Interviewer: The target is 2,4-dihydroxyhept-2-ene-1,7-dioic acid aldolase from Halotalea alkalilenta: MPVSHALTSTTNPELVINKLKRHWAHKENLTLSEHTDGLLIQFSRGRCLLTTQGNTLVAQLDSDDEAAHGHLETVMKEHLERFSPRDETLVLEWRRG

The starting antibody Fv, with heavy (HC) and light (LC) chains each numbered sequentially, is: VH: QVQLQQSGAELMKPGASVKISCKATGYTDNYPALAWVKQRPGHGLEWIGEIDSFIAAFNYNEKFKGKATFTADTSSNTAYMQLSSLTSEDSAVYYCARAKLKFEALDYWGQGTTLTVSS VL: DIQMTQTTSSLSASLGDRVTISCRASQDIDDYVNWYQQKPDGTVKLLIYYSTKLHSGVPSRFSGSGSGTDYSLTISNLEQEDIATYFCQQTDLYPFTFGGGTKLEIK

Predicted complex (target, then binder):
């Protein structure tokens, strides 16, 4: 089961997570579960846990197979970067393991 | 190059259902969503919704819930939109288009499928 | 739903002219606006995305500008091939609505 993680510096990781939550609030076949320290996103072929640690957005992606994993890495990278705080440009870099 | 080939024109009676196909070829490395767009003469463009066929995630415009149903066959890179309970208001050209995820820009469009619903 | 308004439905200009097509959103859309060209034969192409970014292969005479609720597409040095209808689309909030279109004619 492929797994990736990313540690992304930002002044406001909670803002990024909240913008994504609002953006996907009505998307079908995708489940959002709030936790006190993050957001769990469940896809049909994988899951992504977003948490905050100070000024770090912590992302962990776990997928059912390699094809799904590559696709979900692209989906998450592009959406999280879309929600960069004002005057920041997030660059999310996935690392396997 | 990415190309989106849609099924041909349809002439349908009120109350019927129709399924429009959109076949993608020439993908390189991205797995983008496909959007569906309606254009009636004199009414501009309406966004019907989008599907990420790889993970079966969809988003419908509320206006088209119950009217449009998205499906996909990943083995053939073909997406489908079914329109049910057809009326004359469904007469339009329907486009599929590839949506780039970050900005949701529709960067490649199919040629369009003309649907005519007449009594 | 976010309404996108293109108040000018049709516009006439001469070859070589500079033309600006306006689009107004019913709320702030944070630069999430895309511009499309639809030729008379129905062919649709992306021109500009995210308010100002030029799509690959689009001539540099096309440019986008704006912020907040007010956005514009500018075509400098008009050419015959620019005869088309131009649509804006917001992609800030589902559903991703389009403007009503502006038909450009060249005299």

Designer: All structures and effects on binding here are model predictions, with no measurements behind them.

Interviewer: What happens with HC aspartate 52 to glutamate and LC aspartate 92 to glutamate?

Designer: Predicted binding is reduced. In CDR-H2, Asp52 hydrogen-bonds to target His71, whereas the longer Glu52 pairs with target Lys27 instead. Nearby backbone bonds to the target's Ser44 and Arg45 disappear. Position 92, in CDR-L3, makes little contact either way.

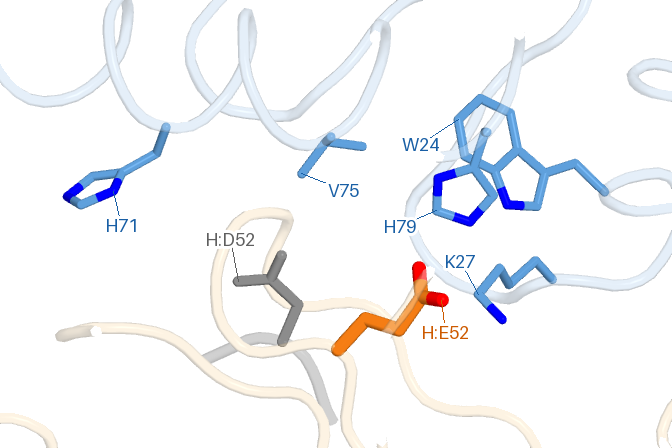
HC aspartate 52 to glutamate near target Lys27 and His71, with the old side chain gray, the new orange and the target blue. Throughout, dashed lines are the polar contacts of just the one model drawn; the text follows the consensus of the predictions, so the two can differ.

Interviewer: And HC aspartate 52 to proline with LC aspartate 92 to leucine?

Designer: That scores far below the template, our best design so far, and yields no reliable complex. Proline cannot supply aspartate's hydrogen bond and may distort the loop, though either mutation could be responsible.

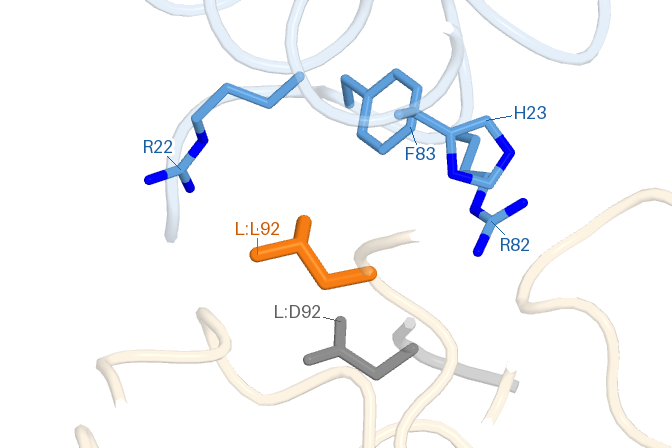
LC aspartate 92 to leucine, with target His23 and Arg82.

Interviewer: HC phenylalanine 54 to isoleucine and HC lysine 102 to glutamine?

Designer: Predicted binding is essentially unchanged. Ile54 keeps the backbone bond to target Arg45 and packing against His71, but leaves Ala67 and Ala68. In CDR-H3, Gln102 retains target Glu78 while releasing Glu81 and Arg82. Those lost contacts may be dispensable, or offset elsewhere.

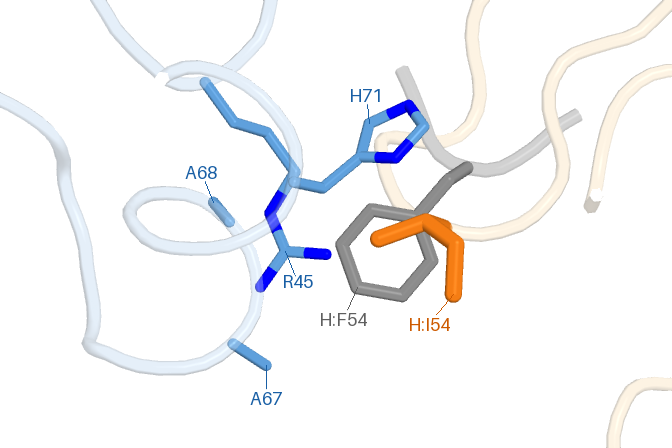
HC phenylalanine 54 to isoleucine, with target Arg45, Ala67, Ala68 and His71.

Interviewer: What about HC tyrosine 31 to glycine plus LC tyrosine 32 to leucine?

Designer: The pair is predicted to be harmful. Position 31, in CDR-H1, only grazes target His71. In CDR-L1, leucine still rests against target Arg82 but loses tyrosine's hydrogen bond to its backbone, a plausible cost.

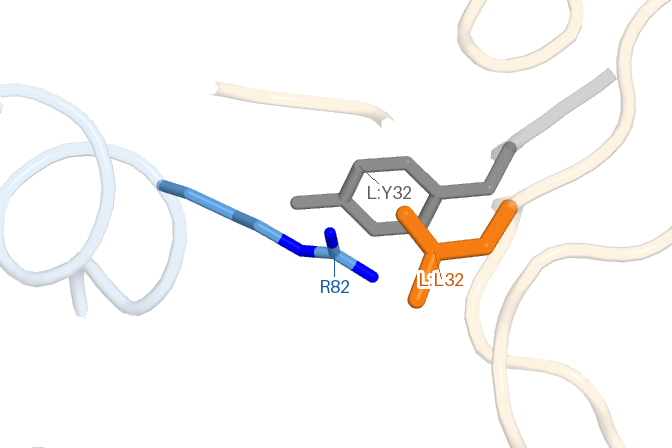
LC tyrosine 32 to leucine beside target Arg82.

Interviewer: HC alanine 57 to methionine with HC leucine 101 to valine?

Designer: This variant is inferior by the score. Met57 reaches target Lys27, Leu30 and Phe43, but HC Ile55 loses Phe43, perhaps through crowding. Val101, in CDR-H3, meets the same target helix residues as leucine: Val75, Glu78 and His79.

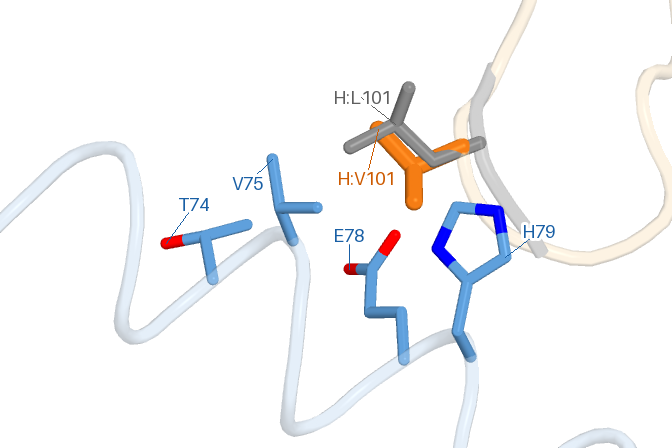
HC leucine 101 to valine, with target Val75, Glu78 and His79.

Interviewer: Suppose we combine HC leucine 101 to histidine with LC tyrosine 32 to leucine.

Designer: They are predicted to weaken binding. His101 keeps leucine's partners, while LC Leu32 again lacks the bond to target Arg82. That shared loss suggests the tyrosine hydroxyl matters, without isolating it.

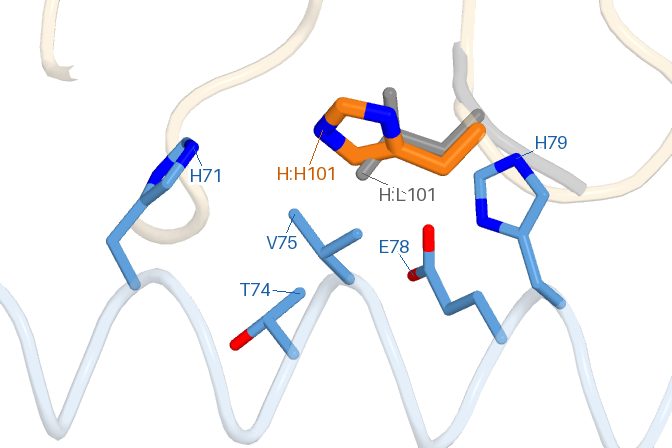
HC leucine 101 to histidine, with target Val75, Glu78 and His79.

Interviewer: HC phenylalanine 54 to glutamate and HC glutamate 104 to tryptophan?

Designer: Predicted binding is sharply reduced, with no dependable placement. Glutamate puts charge on a partly nonpolar patch, and tryptophan adds bulk in CDR-H3 near target His23, His79 and Arg82. Either might be disruptive.

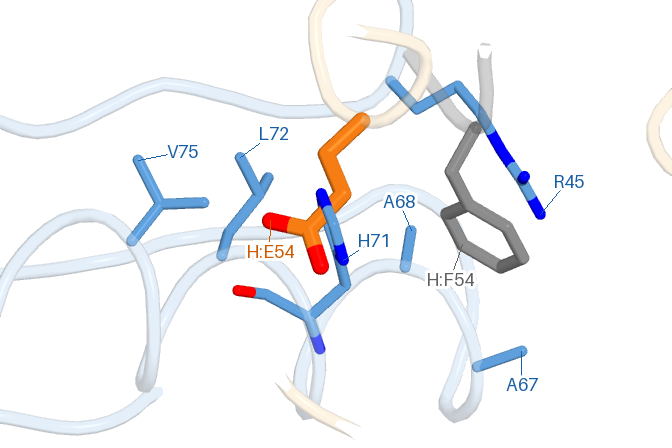
HC phenylalanine 54 to glutamate, overlaid on the template's pose, near target Arg45, Ala68 and His71.

Interviewer: How about HC leucine 101 to glutamine with LC threonine 91 to tyrosine?

Designer: It scores far below the template. Polar Gln101 hydrogen-bonds to target His79 but abandons Val75 and Glu78. In CDR-L3, Tyr91 keeps its backbone bond to target Arg82 and adds packing there, possibly displacing HC Lys102's bond and LC Tyr32's packing, which both vanish.

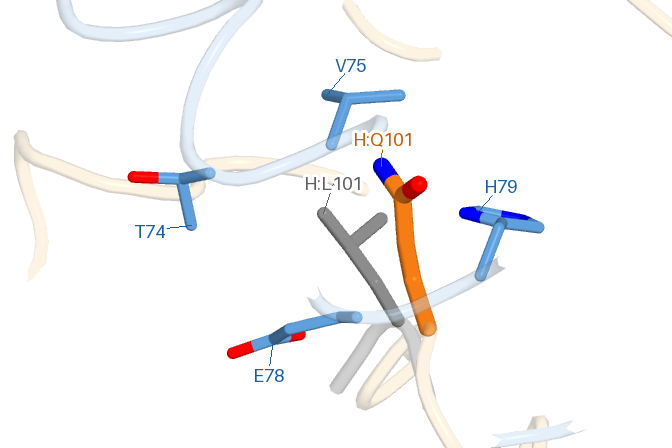
HC leucine 101 to glutamine, with target Val75, Glu78 and His79.

Interviewer: HC alanine 56 to asparagine and HC leucine 101 to phenylalanine?

Designer: Predicted binding is improved, and this becomes the template. Phe101 keeps leucine's partners, extends to target His71 and Thr74, and adds a backbone bond to Glu78. Asn56 simply preserves the backbone bond to target Asn29. A broad nonpolar ring covering more helix is the likelier explanation, though the mutations come together.

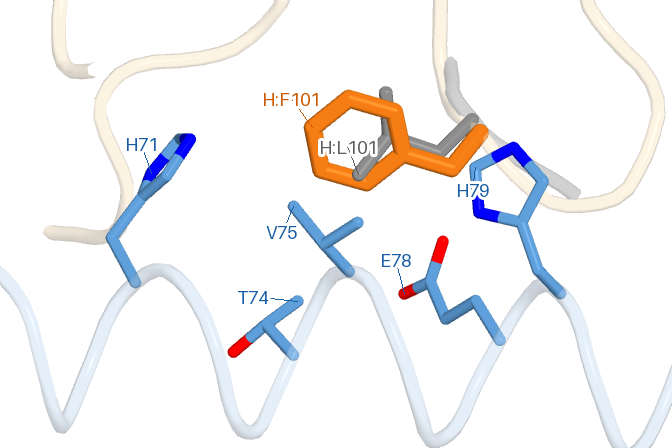
HC leucine 101 to phenylalanine, with target His71, Thr74, Val75, Glu78 and His79.

Interviewer: From there, HC glutamate 104 to asparagine with LC tyrosine 94 to arginine?

Designer: That is predicted to be very harmful, and no trustworthy complex emerges. Tyr94, in CDR-L3, lies against target His23. Replacing it with arginine while removing an acid could bring unfavorable charge near target Lys27 and Arg82.

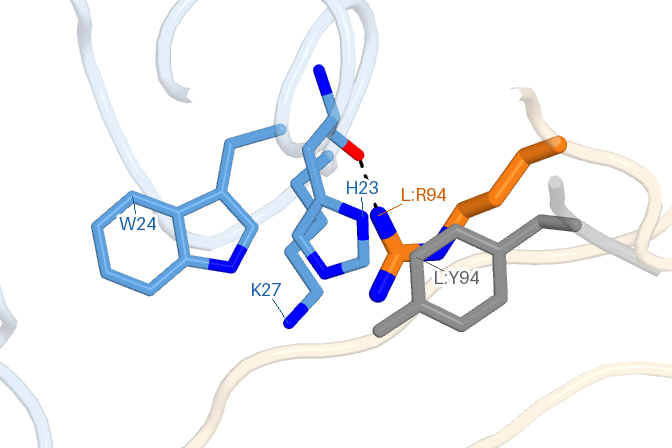
LC tyrosine 94 to arginine, with target His23, Trp24 and Lys27.

Interviewer: HC aspartate 52 to glutamine and LC threonine 91 to glutamine?

Designer: The variant is far inferior by the score. Both Gln52 and HC Phe101 lose target His71. Gln91 keeps its backbone bond to target Arg82, but LC Asp92 loses its own. Short aspartate seems best placed to hold the histidine.

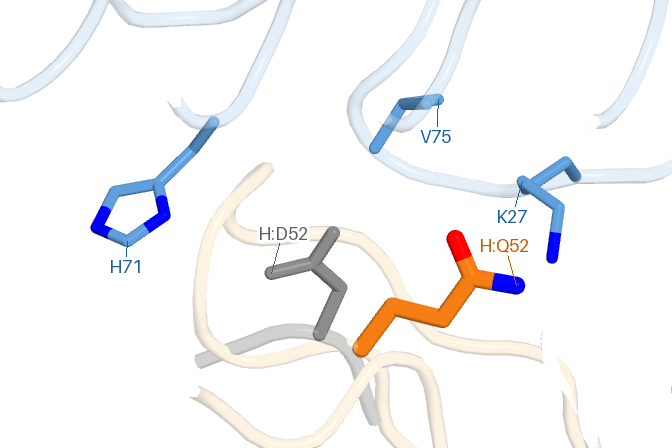
HC aspartate 52 to glutamine, with target Lys27 and His71.

Interviewer: HC asparagine 30 to glutamine plus HC isoleucine 55 to alanine?

Designer: Predicted binding is reduced. Position 30, in CDR-H1, just brushes target Thr74 either way. Ala55 keeps the backbone bond to target Ser44 but no longer reaches Phe43 and Leu72, so lost hydrophobic packing is the probable cause.

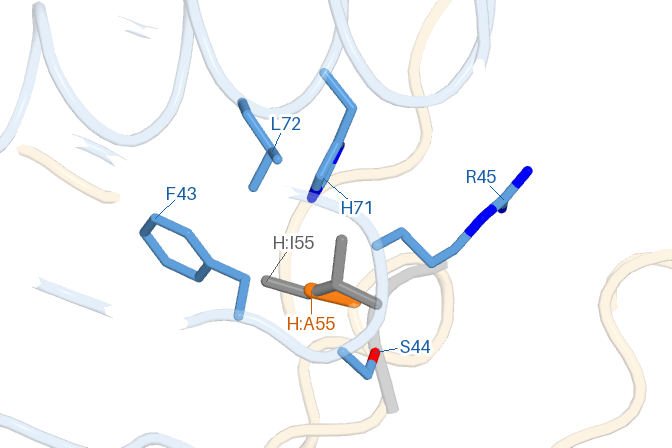
HC isoleucine 55 to alanine, with target Phe43, Ser44 and Leu72.

Interviewer: What of HC tyrosine 31 to phenylalanine and HC glutamate 104 to aspartate?

Designer: Together they are predicted to weaken binding. Asp104 gains a salt bridge to target Arg82, but LC Asp92's backbone bond to that arginine goes, as does the one this template's Tyr31 makes to target His71. A new salt bridge evidently guarantees nothing.

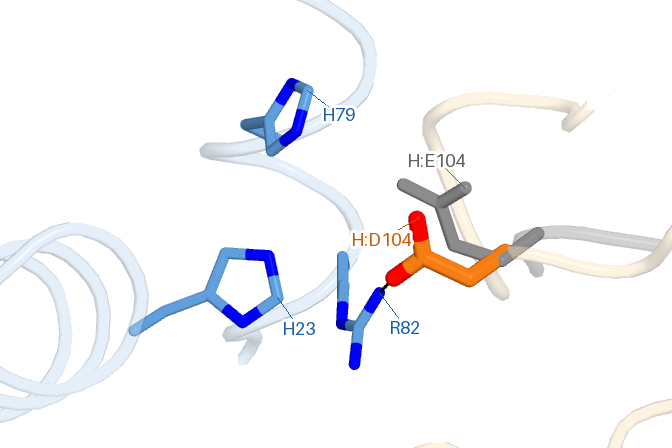
HC glutamate 104 to aspartate, with target His23, His79 and Arg82.

Interviewer: HC phenylalanine 58 to tyrosine with LC phenylalanine 96 to isoleucine?

Designer: This scores below the template. Tyr58, in CDR-H2, keeps backbone pairing and packing with target Glu28 but loses Asn29. In CDR-L3, Ile96 gives up a faint contact with target His23, and Asp92's bond to target Arg82 drops out. These small shifts offer no clear explanation.

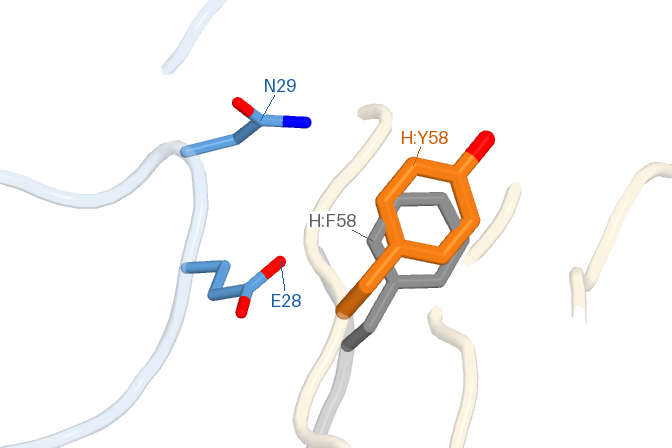
HC phenylalanine 58 to tyrosine, with target Glu28 and Asn29.

Interviewer: HC phenylalanine 54 to leucine and HC phenylalanine 58 to isoleucine?

Designer: The pair is superior by the score and is carried forward as the template. Both keep their backbone bonds, to target Arg45 and Glu28 respectively. Packing shrinks, with Leu54 retaining only target His71, although HC Ala57 now meets target Lys27. The contacts don't readily explain the gain; perhaps smaller side chains let the loop settle.

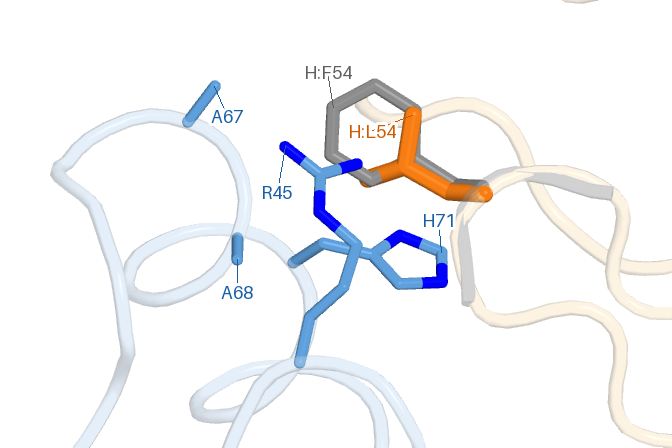
HC phenylalanine 54 to leucine, with target Arg45, Ala67, Ala68 and His71.

Interviewer: HC tyrosine 31 to serine with HC alanine 57 to glutamate?

Designer: They are predicted to be harmful. Position 31 stays peripheral. Glu57 leaves target Lys27 for Phe43 and hydrogen bonds with Ser44, while HC Ile55 loses both of those partners and HC Asn56 loses target Asn29. The larger residue appears to compete with its neighbors.

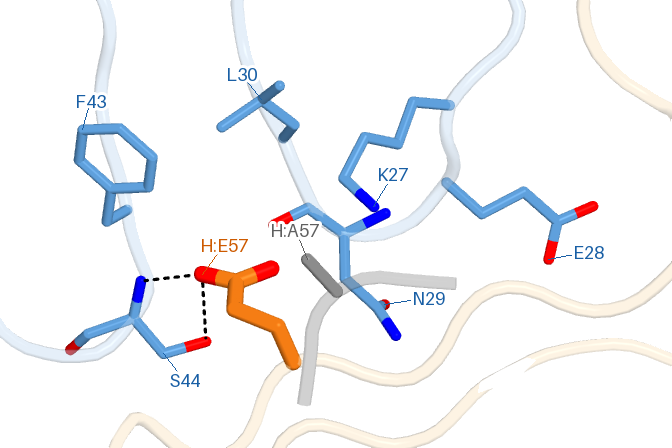
HC alanine 57 to glutamate, with target Lys27, Asn29, Phe43 and Ser44.

Interviewer: HC leucine 54 to histidine and HC alanine 57 to leucine?

Designer: Predicted binding is greatly reduced. His54 keeps leucine's contacts and Leu57 adds target Leu30, so contacts alone don't account for it. Polarity at 54 or bulk at 57 may be unwelcome.

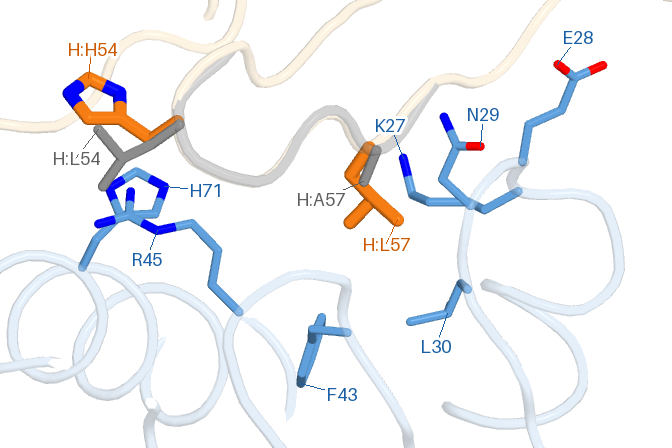
HC leucine 54 to histidine and alanine 57 to leucine, with target Lys27, Leu30, Arg45 and His71.

Interviewer: Which design comes out best overall?

Designer: The one carrying HC Leu54, Asn56, Ile58 and Phe101. It scores far above the start, with a confidently predicted interface, and reads: VH: QVQLQQSGAELMKPGASVKISCKATGYTDNYPALAWVKQRPGHGLEWIGEIDSLINAINYNEKFKGKATFTADTSSNTAYMQLSSLTSEDSAVYYCARAKFKFEALDYWGQGTTLTVSS VL: DIQMTQTTSSLSASLGDRVTISCRASQDIDDYVNWYQQKPDGTVKLLIYYSTKLHSGVPSRFSGSGSGTDYSLTISNLEQEDIATYFCQQTDLYPFTFGGGTKLEIK

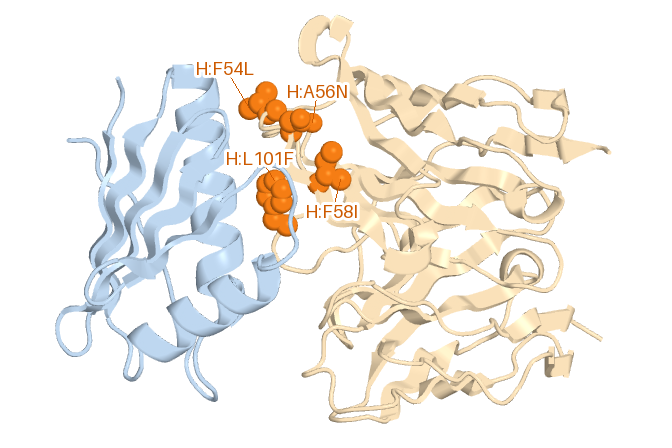
The final complex, with the target pale blue, the binder pale orange and the mutated side chains as orange spheres.

Interviewer: So what does this target want from a binder?

Designer: The predictions favor a CDR-H2 that bonds through its backbone to the target loops at Glu28, Asn29, Ser44 and Arg45. They favor HC Glu50 pairing with target Lys27, short Asp52 at target His71, and hydrophobic Ile55 against target Phe43 and Leu72, with aliphatic residues at HC 54 and 58 and a small one at 57.

Along the target helix from His71 to His79, they favor a broad nonpolar ring at HC 101. Target Arg82 is held by HC Lys102 and LC Tyr32, Thr91 and Asp92, while LC Tyr94 covers target His23.

Changes to avoid appear to be replacing HC Asp52, Glu104 or Tyr31, polar residues at HC 54 or 101, enlarging HC 57 or LC 91, and losing LC Tyr32's hydrogen bond. Every variant pairs two mutations, so each single-position preference remains an inference.